User: The target is Na(+)-translocating NADH-quinone reductase subunit B.

Target sequence: MGIDFTNLQHHQPIQKVVIHSLDMALYQVSVVINNIEYYVKDPRGEILKAISPLHIQKLFDDIAYHAMVLRHSSAYDEMCGQPTRQQDNTLEVPYGKNGYY

Starting nanobody, numbered sequentially: QVQLVESGGGLVQAGGSLRLSCAASGFDDYVWRMEWYRQAPGKEREGSVARTADGHGTRYADSVKGRFTISRDNAKNTVYLQMNSLKPEDTAVYYCNVLSISSRAGIEEYWGQGTQVTVSA

A model of the two together, with the target as the first chain:
Amino acid sequence: MGIDFTNLQHHQPIQKVVIHSLDMALYQVSVVINNIEYYVKDPRGEILKAISPLHIQKLFDDIAYHAMVLRHSSAYDEMCGQPTRQQDNTLEVPYGKNGYY
Amino acid sequence: QVQLVESGGGLVQAGGSLRLSCAASGFDDYVWRMEWYRQAPGKEREGSVARTADGHGTRYADSVKGRFTISRDNAKNTVYLQMNSLKPEDTAVYYCNVLSISSRAGIEEYWGQGTQVTVSA
Repeated sequence: MGIDFTNLQHHQPIQKVVIHSLDMALYQVSVVINNIEYYVKDPRGEILKAISPLHIQKLFDDIAYHAMVLRHSSAYDEMCGQPTRQQDNTLEVPYGKNGYY
Repeated sequence: QVQLVESGGGLVQAGGSLRLSCAASGFDDYVWRMEWYRQAPGKEREGSVARTADGHGTRYADSVKGRFTISRDNAKNTVYLQMNSLKPEDTAVYYCNVLSISSRAGIEEYWGQGTQVTVSA
């Protein structure tokens, strides 16, 4: 699911901001709103990307959120046979200053 | 090619006023946050002195609240900093900063070359 960056102001305070660490210094960001996770899109409808988590942090300086975390998935996410819900290959750590769990 | 050009700096007596401009050109991207930073001689660059984000209003450092006003002309991709009641401690190089979003490069940050503001006692 996706959400345009320009619409985030209508969903403050955001429950959680999730920075996704991908291969080759590529980062994406999702937000949790009403327990649903949305990938943030640029104004042209493409998934927003960054070369640094600091750029994502700076992007959210004017948007209220309760938590910001850095997440990356293990290589084993490619296995077939989907469980109904799974987080054993996902690591999240608090990111930024003054963040709480 | 993206360029940020600051102007409006100069020498002014304490209590005076200046208006800084930062014109952004070469963008086809969405420019959603424009900021001013400053660096006084011999000191580290301060955090954001004033900023404006599309749809999110304005923010100011405590040291300039009530004296400085940031505004933005989206049609010209230009941000202004109106500086009133200037004090000698406002002496610094003022830098424009732009955060933009493009489909090709994603989130990008750009800095201007700076404009000198000098406030004499």

Model: All structures and binding effects discussed here come from computed models of the complex, not from measurements.

User: How does N97→P + L99→P change the nanobody's binding?

Model: It erodes predicted binding. In CDR3, N97 grazes the target's K58, while L99 rests against K58 and L59 on a target helix. The variant has no reliable pose. Prolines lack a backbone NH and may distort the strand leading into CDR3. The starting design remains the running best.

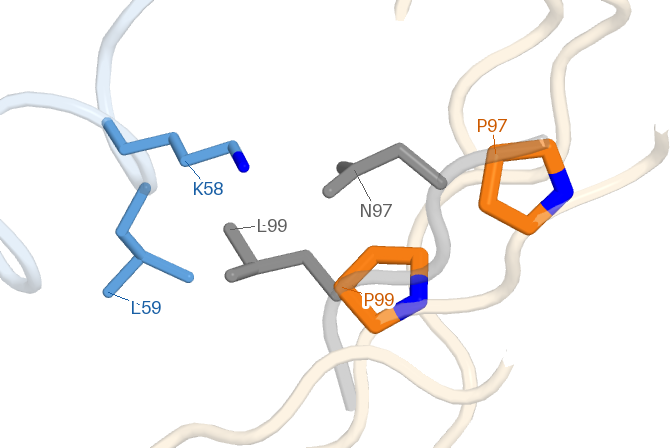
N97→P + L99→P beside target K58 and L59, with old side chains gray, new ones orange and target residues blue. Here and below, any dashes link polar atoms that lie close in one sampled model; the text counts only contacts that most of the models share.

User: Is it a worse binder than the running best after N97→R + S103→K?

Model: No, it is predicted to bind about the same. R97 brings a like charge near target K58, and CDR3's K103 only brushes target R44, which serine leaned on. The pose shifts: binder R33 loses target K58 and D61, while binder Y30 and W32 find new contacts, perhaps compensating. Neither swap stays.

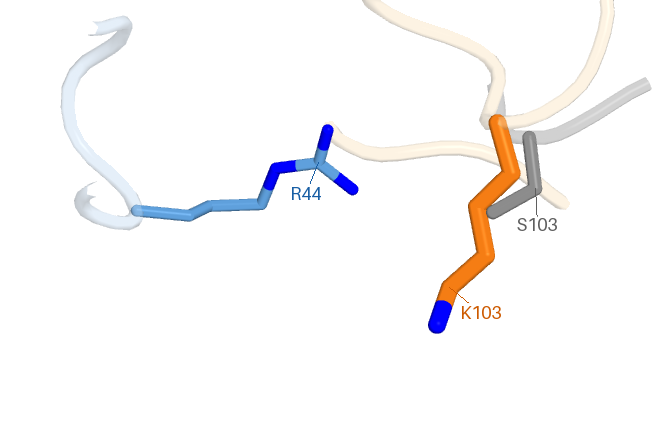
S103→K near target R44, with the old binder laid onto the new pose.

User: Is the effect of L99→V + E109→R on affinity positive, negative or null?

Model: Strongly negative in the prediction, with no dependable pose. CDR3's E109 forms a salt bridge with target K58, which arginine would probably repel, and valine shortens position 99's reach toward target L59. Both are dropped.

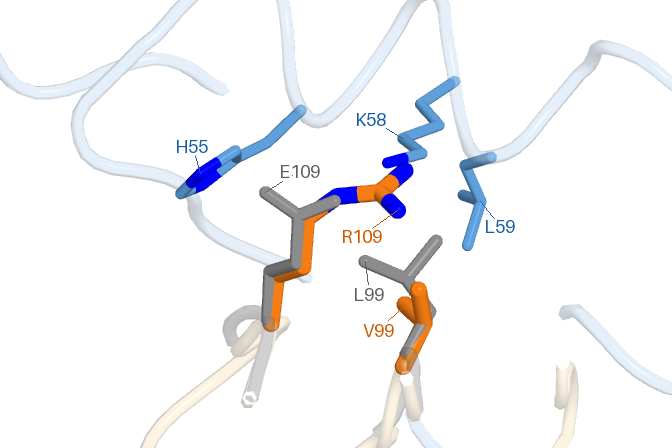
L99→V + E109→R near target H55, K58 and L59, with the variant laid onto the earlier pose.

User: Is Y30→Q + R51→K + A53→P + L99→P stronger than the running best?

Model: No, it is modelled as far weaker, without a credible pose. CDR1's Y30 touches target T6 and P43, CDR2's R51 and A53 meet target D62, and L99 covers the helix. With all of these disturbed, none can be singled out, and none is kept.

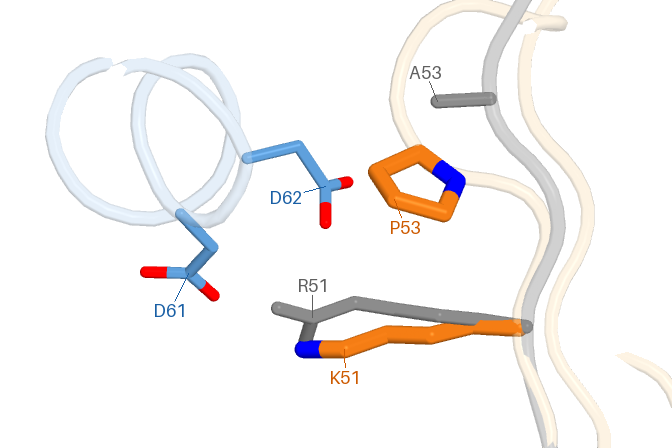
R51→K + A53→P near target D61 and D62, with the variant laid onto the earlier pose.

User: I'm thinking about Y30→W + G55→Y + L99→E. Worth it?

Model: Probably not; binding is predicted to fall sharply, and the placement is uncertain. Position 30 grows bulkier, as does CDR2's position 55 near target Q9. E99 would put a charge against hydrophobic target L59, a plausible cost. The starting design stands.

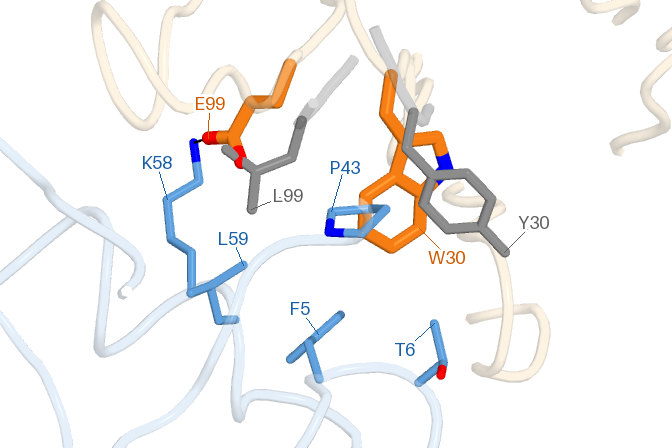
Y30→W + L99→E near target F5, T6, P43, K58 and L59.

User: Briefly, what does R104→G + A105→G do to binding?

Model: It boosts predicted binding. CDR3's position 104 keeps its backbone hydrogen bond to target K49, and position 105 goes from grazing K49 to bonding with it backbone to backbone. Glycine's flexibility may let the two loops pair more closely, although binder Y30 loses target P43. This becomes the running best.

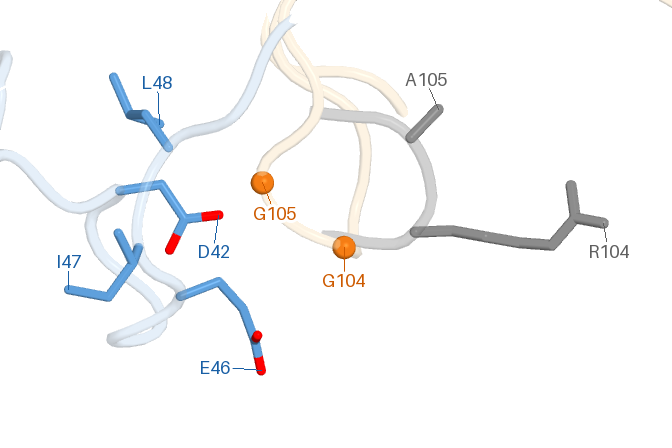
R104→G + A105→G near target D42, E46, I47 and L48, with the old binder laid onto the new pose.

User: Does S103→P + G106→L make it a worse binder?

Model: No, it is predicted to bind better. In CDR3, G106 hardly reaches target K49, whereas leucine lies against K49 and A50, probably burying more nonpolar surface. P103 only skims target R44, though it may stiffen the loop. Both carry forward.

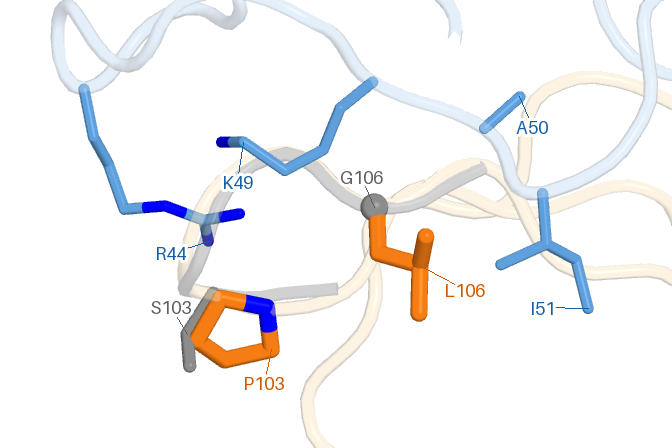
G106→L + S103→P beside target R44, K49, A50 and I51.

User: Positive, negative or null for R51→Y + P103→D + L106→M + I107→N?

Model: Very negative, by prediction, and no pose is trustworthy. Tyrosine cannot reproduce R51's salt bridge to target D62. CDR3's I107 nestles against target H55 and I56, a spot that polar asparagine probably suits poorly. All are discarded.

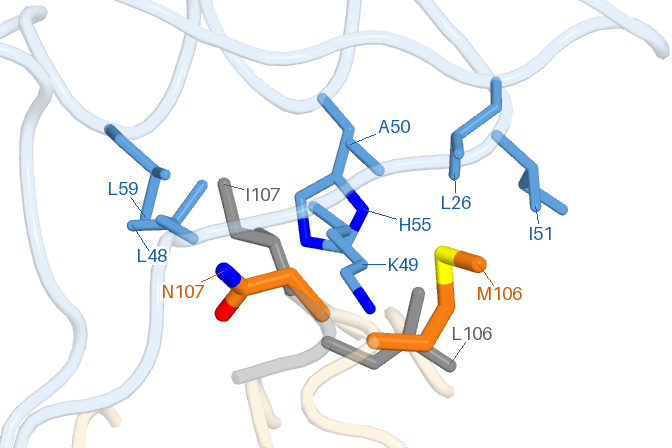
I107→N + L106→M near target L48, K49, A50, H55 and L59.

User: Would Y30→Q + L99→I + P103→A + I107→H be stronger?

Model: No, it is computed to be much weaker, with no settled pose. Y30, now against target F5 and T6, and I107 both give way to more polar residues, while position 99 changes shape beside the helix. Poorer hydrophobic packing is a reasonable guess. The running best holds.

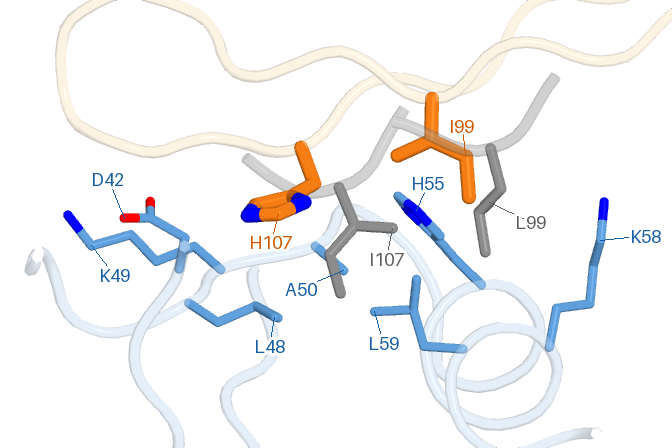
I107→H + L99→I near target L48, H55, K58 and L59.

User: Is Y30→H + I107→D worth trying?

Model: Probably not; a steep drop is predicted, again without a reliable pose. Aspartate would bury a charge where I107 meets target I56. Every polar replacement at 107 has fared badly, though always alongside other swaps, here histidine beside target F5. Neither is kept.

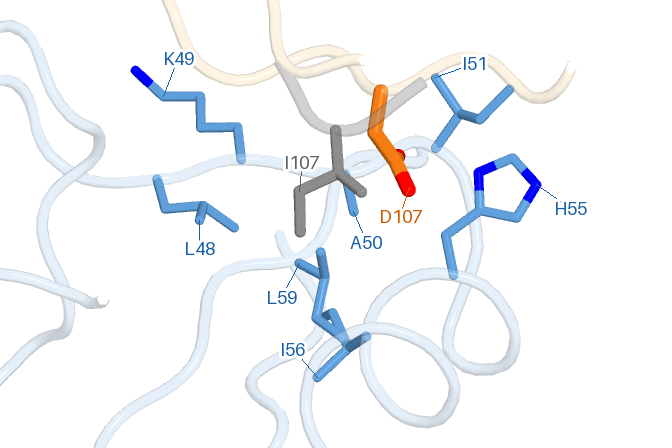
I107→D among target L48, H55, I56 and L59.

User: How does D28→S + P103→R + G104→S + L106→F change binding?

Model: It leaves predicted binding about as is. F106 keeps target K49 and A50 and adds L26 and I51, while S104 preserves the backbone bond to K49. R103 only brushes the target, CDR1's S28 loses a faint touch on target R44, and binder H56 leaves target D62. The wider contact brings no net gain, so nothing carries forward.

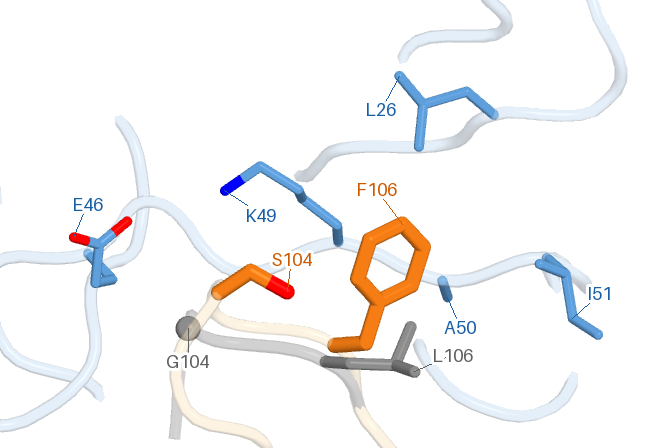
L106→F + G104→S near target L26, E46, K49, A50 and I51.

User: Is it worse after R51→N + P103→D + G105→R + L106→M?

Model: Yes, it is predicted to bind worse. N51 gives up the salt bridge to target D62, and D103 loses contact. M106 keeps leucine's partners and adds target I51. R105 gains a salt bridge to target D42 but sits near the like-charged R44. Binder Y30 and I101 also lose target F5, and G104 its bond to K49. The losses apparently dominate, and the running best stays.

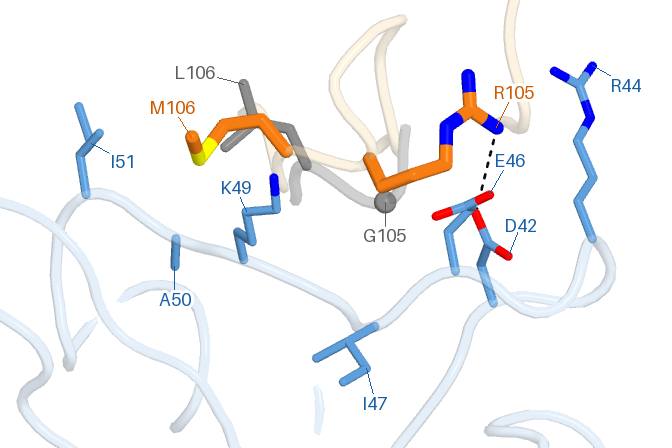
G105→R + L106→M near target D42, R44, E46, K49 and A50.

User: Is P103→E + L106→E positive, negative or null for affinity?

Model: Negative, as modelled. E103 makes fuller contact with target R44, and binder H56 gains a hydrogen bond to target Q9. But E106 loses leucine's snug fit on target K49 and A50, suggesting that this spot prefers nonpolar contact to an opposite charge. Both are dropped.

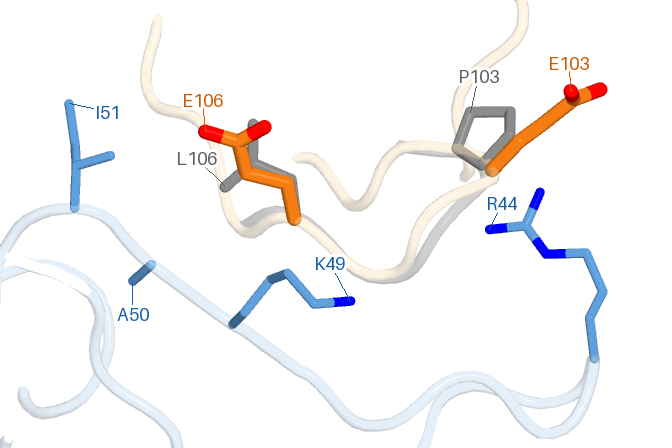
L106→E + P103→E beside target R44, K49, A50 and I51.

User: Is the S102→T + G104→Y + G105→V + L106→I variant stronger?

Model: No, far weaker in the prediction. In CDR3, T102 and Y104 lose backbone hydrogen bonds to target R44 and K49 respectively, and I106 makes only glancing contact. V105 does gain target D42, E46 and L48, but so many β-branched residues may bend the loop unfavorably. The running best is unchanged.

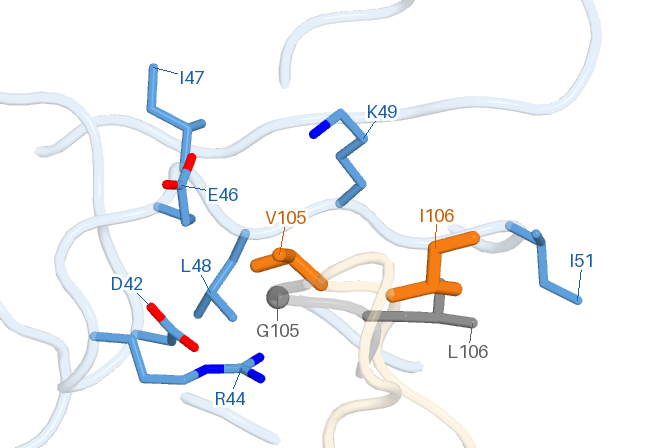
G105→V + L106→I near target D42, E46, L48, K49 and I51.

User: How about D29→Y + Y30→I + T52→I? Worth it?

Model: Probably, yes; a gain in binding is predicted. CDR1's D29 has no steady partner, but tyrosine lies against target D42 and R44. I30 keeps target F5 and trades T6 for P43, while CDR2's position 52 stays out of contact. CDR1's broader footprint plausibly outweighs binder S102's lost bond to R44. This is the new running best.

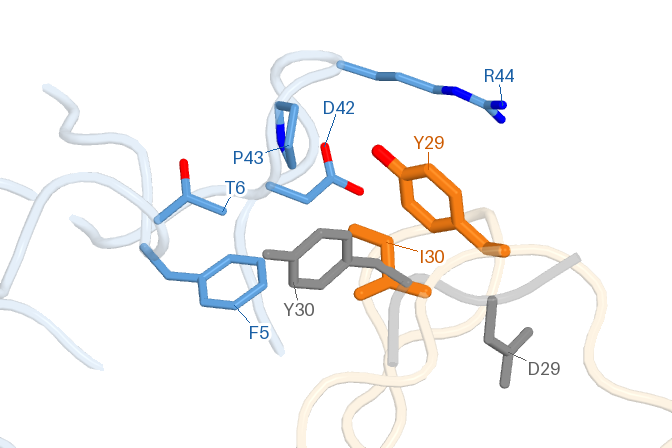
Y30→I + D29→Y beside target F5, T6, D42, P43 and R44.

User: In short, what does Y29→D + G105→S do?

Model: It erodes predicted binding. S105 adds a hydrogen bond to target D42, but D29 forfeits tyrosine's contacts with D42 and R44. Binder I30 also slips off target F5, and I107 off target I56. That supports a role for Y29 without isolating it. Neither swap stays.

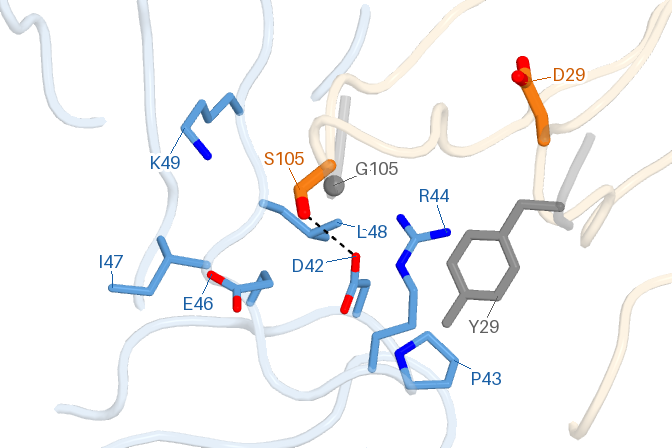
G105→S + Y29→D near target D42, P43, R44 and E46.

User: Is it a worse binder with D28→N + V49→I + A53→T + G104→K?

Model: No, it is expected to bind better. The swapped residues' contacts don't explain why: N28 and framework I49 have no steady partners, T53 still skims target D62, and K104 keeps the backbone bond to target K49. Hydrogen bonds appear elsewhere, from binder Y29, R33 and I107 to target D42, L59 and H55 respectively, suggesting a subtle reseating. All carry forward.

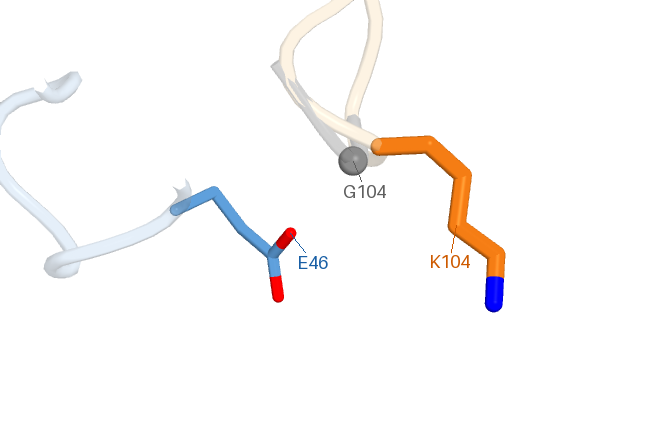
G104→K near target E46.

User: Positive, negative or null for I101→L + G105→M?

Model: Negative, according to the model. CDR3's I101 spans target F5 and L48, but leucine keeps only F5. M105 reaches both, plus target K41, D42 and E46, yet binder Y29, I30 and W32 each lose a contact. Methionine may be crowding CDR1. Both are dropped.

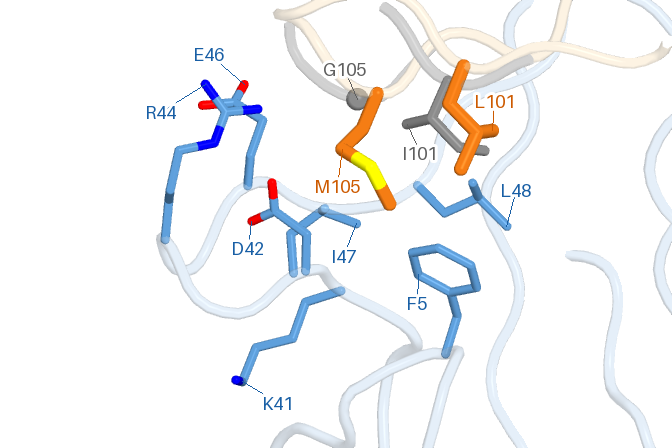
G105→M + I101→L near target F5, K41, D42, E46 and L48.

User: Is Y29→F + T53→V + L106→R stronger than the running best?

Model: No, it is predicted to be far weaker. F29 lacks tyrosine's hydroxyl and loses both its hydrogen bonds and its close fit with target D42 and R44. R106 only grazes the like-charged target K49, while V53 changes little. Binder R33 and E35 also lose salt bridges to target D62 and K58 respectively. None is kept.

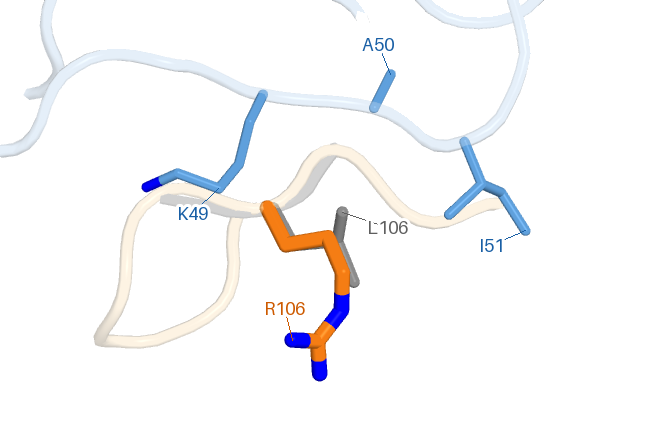
L106→R beside target K49, A50 and I51.

User: Which design is best overall?

Model: The one from the D28→N + V49→I + A53→T + G104→K round. It is predicted to bind far better than the start, with a confidently modelled interface.

Final sequence: QVQLVESGGGLVQAGGSLRLSCAASGFNYIVWRMEWYRQAPGKEREGSIARITDGHGTRYADSVKGRFTISRDNAKNTVYLQMNSLKPEDTAVYYCNVLSISPKGLIEEYWGQGTQVTVSA

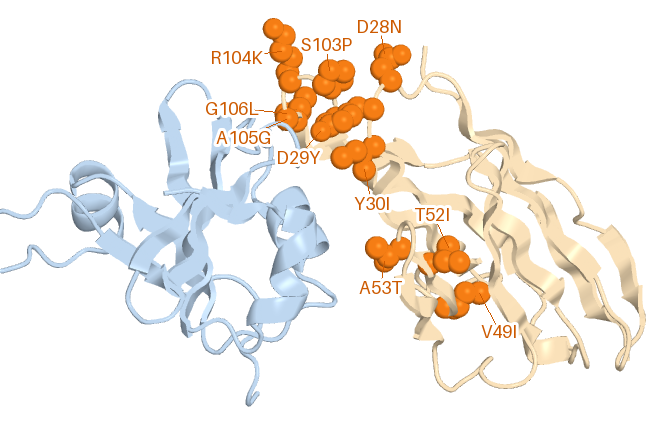
The final complex, with the target pale blue, the binder pale orange and side chains that differ from the start as orange spheres.

User: What does this target want from a binder?

Model: The predictions favor hydrophobic cover for target F5, L48, I56 and L59, supplied by binder I30, W32, L99, I101 and I107. They favor complementary charges around it: binder E35 and E109 for target K58, and binder R33, R51 and R59 for the acidic D61 and D62 patch.

Along the target's loop, they favor backbone hydrogen bonds to K49 from binder positions 104, 105 and 107, with glycine at 105 and a large nonpolar residue such as leucine at 106. Binder Y29 offers both a ring and a hydroxyl to target D42 and R44. Positions 103 and 104 seem more tolerant.

They disfavor replacing binder L99, R51 or Y29, reversing E109's charge, putting polar residues at 107 or charges at 106, and enlarging G105, even when that adds contacts. Every round combines swaps, so these preferences for single positions remain inferences.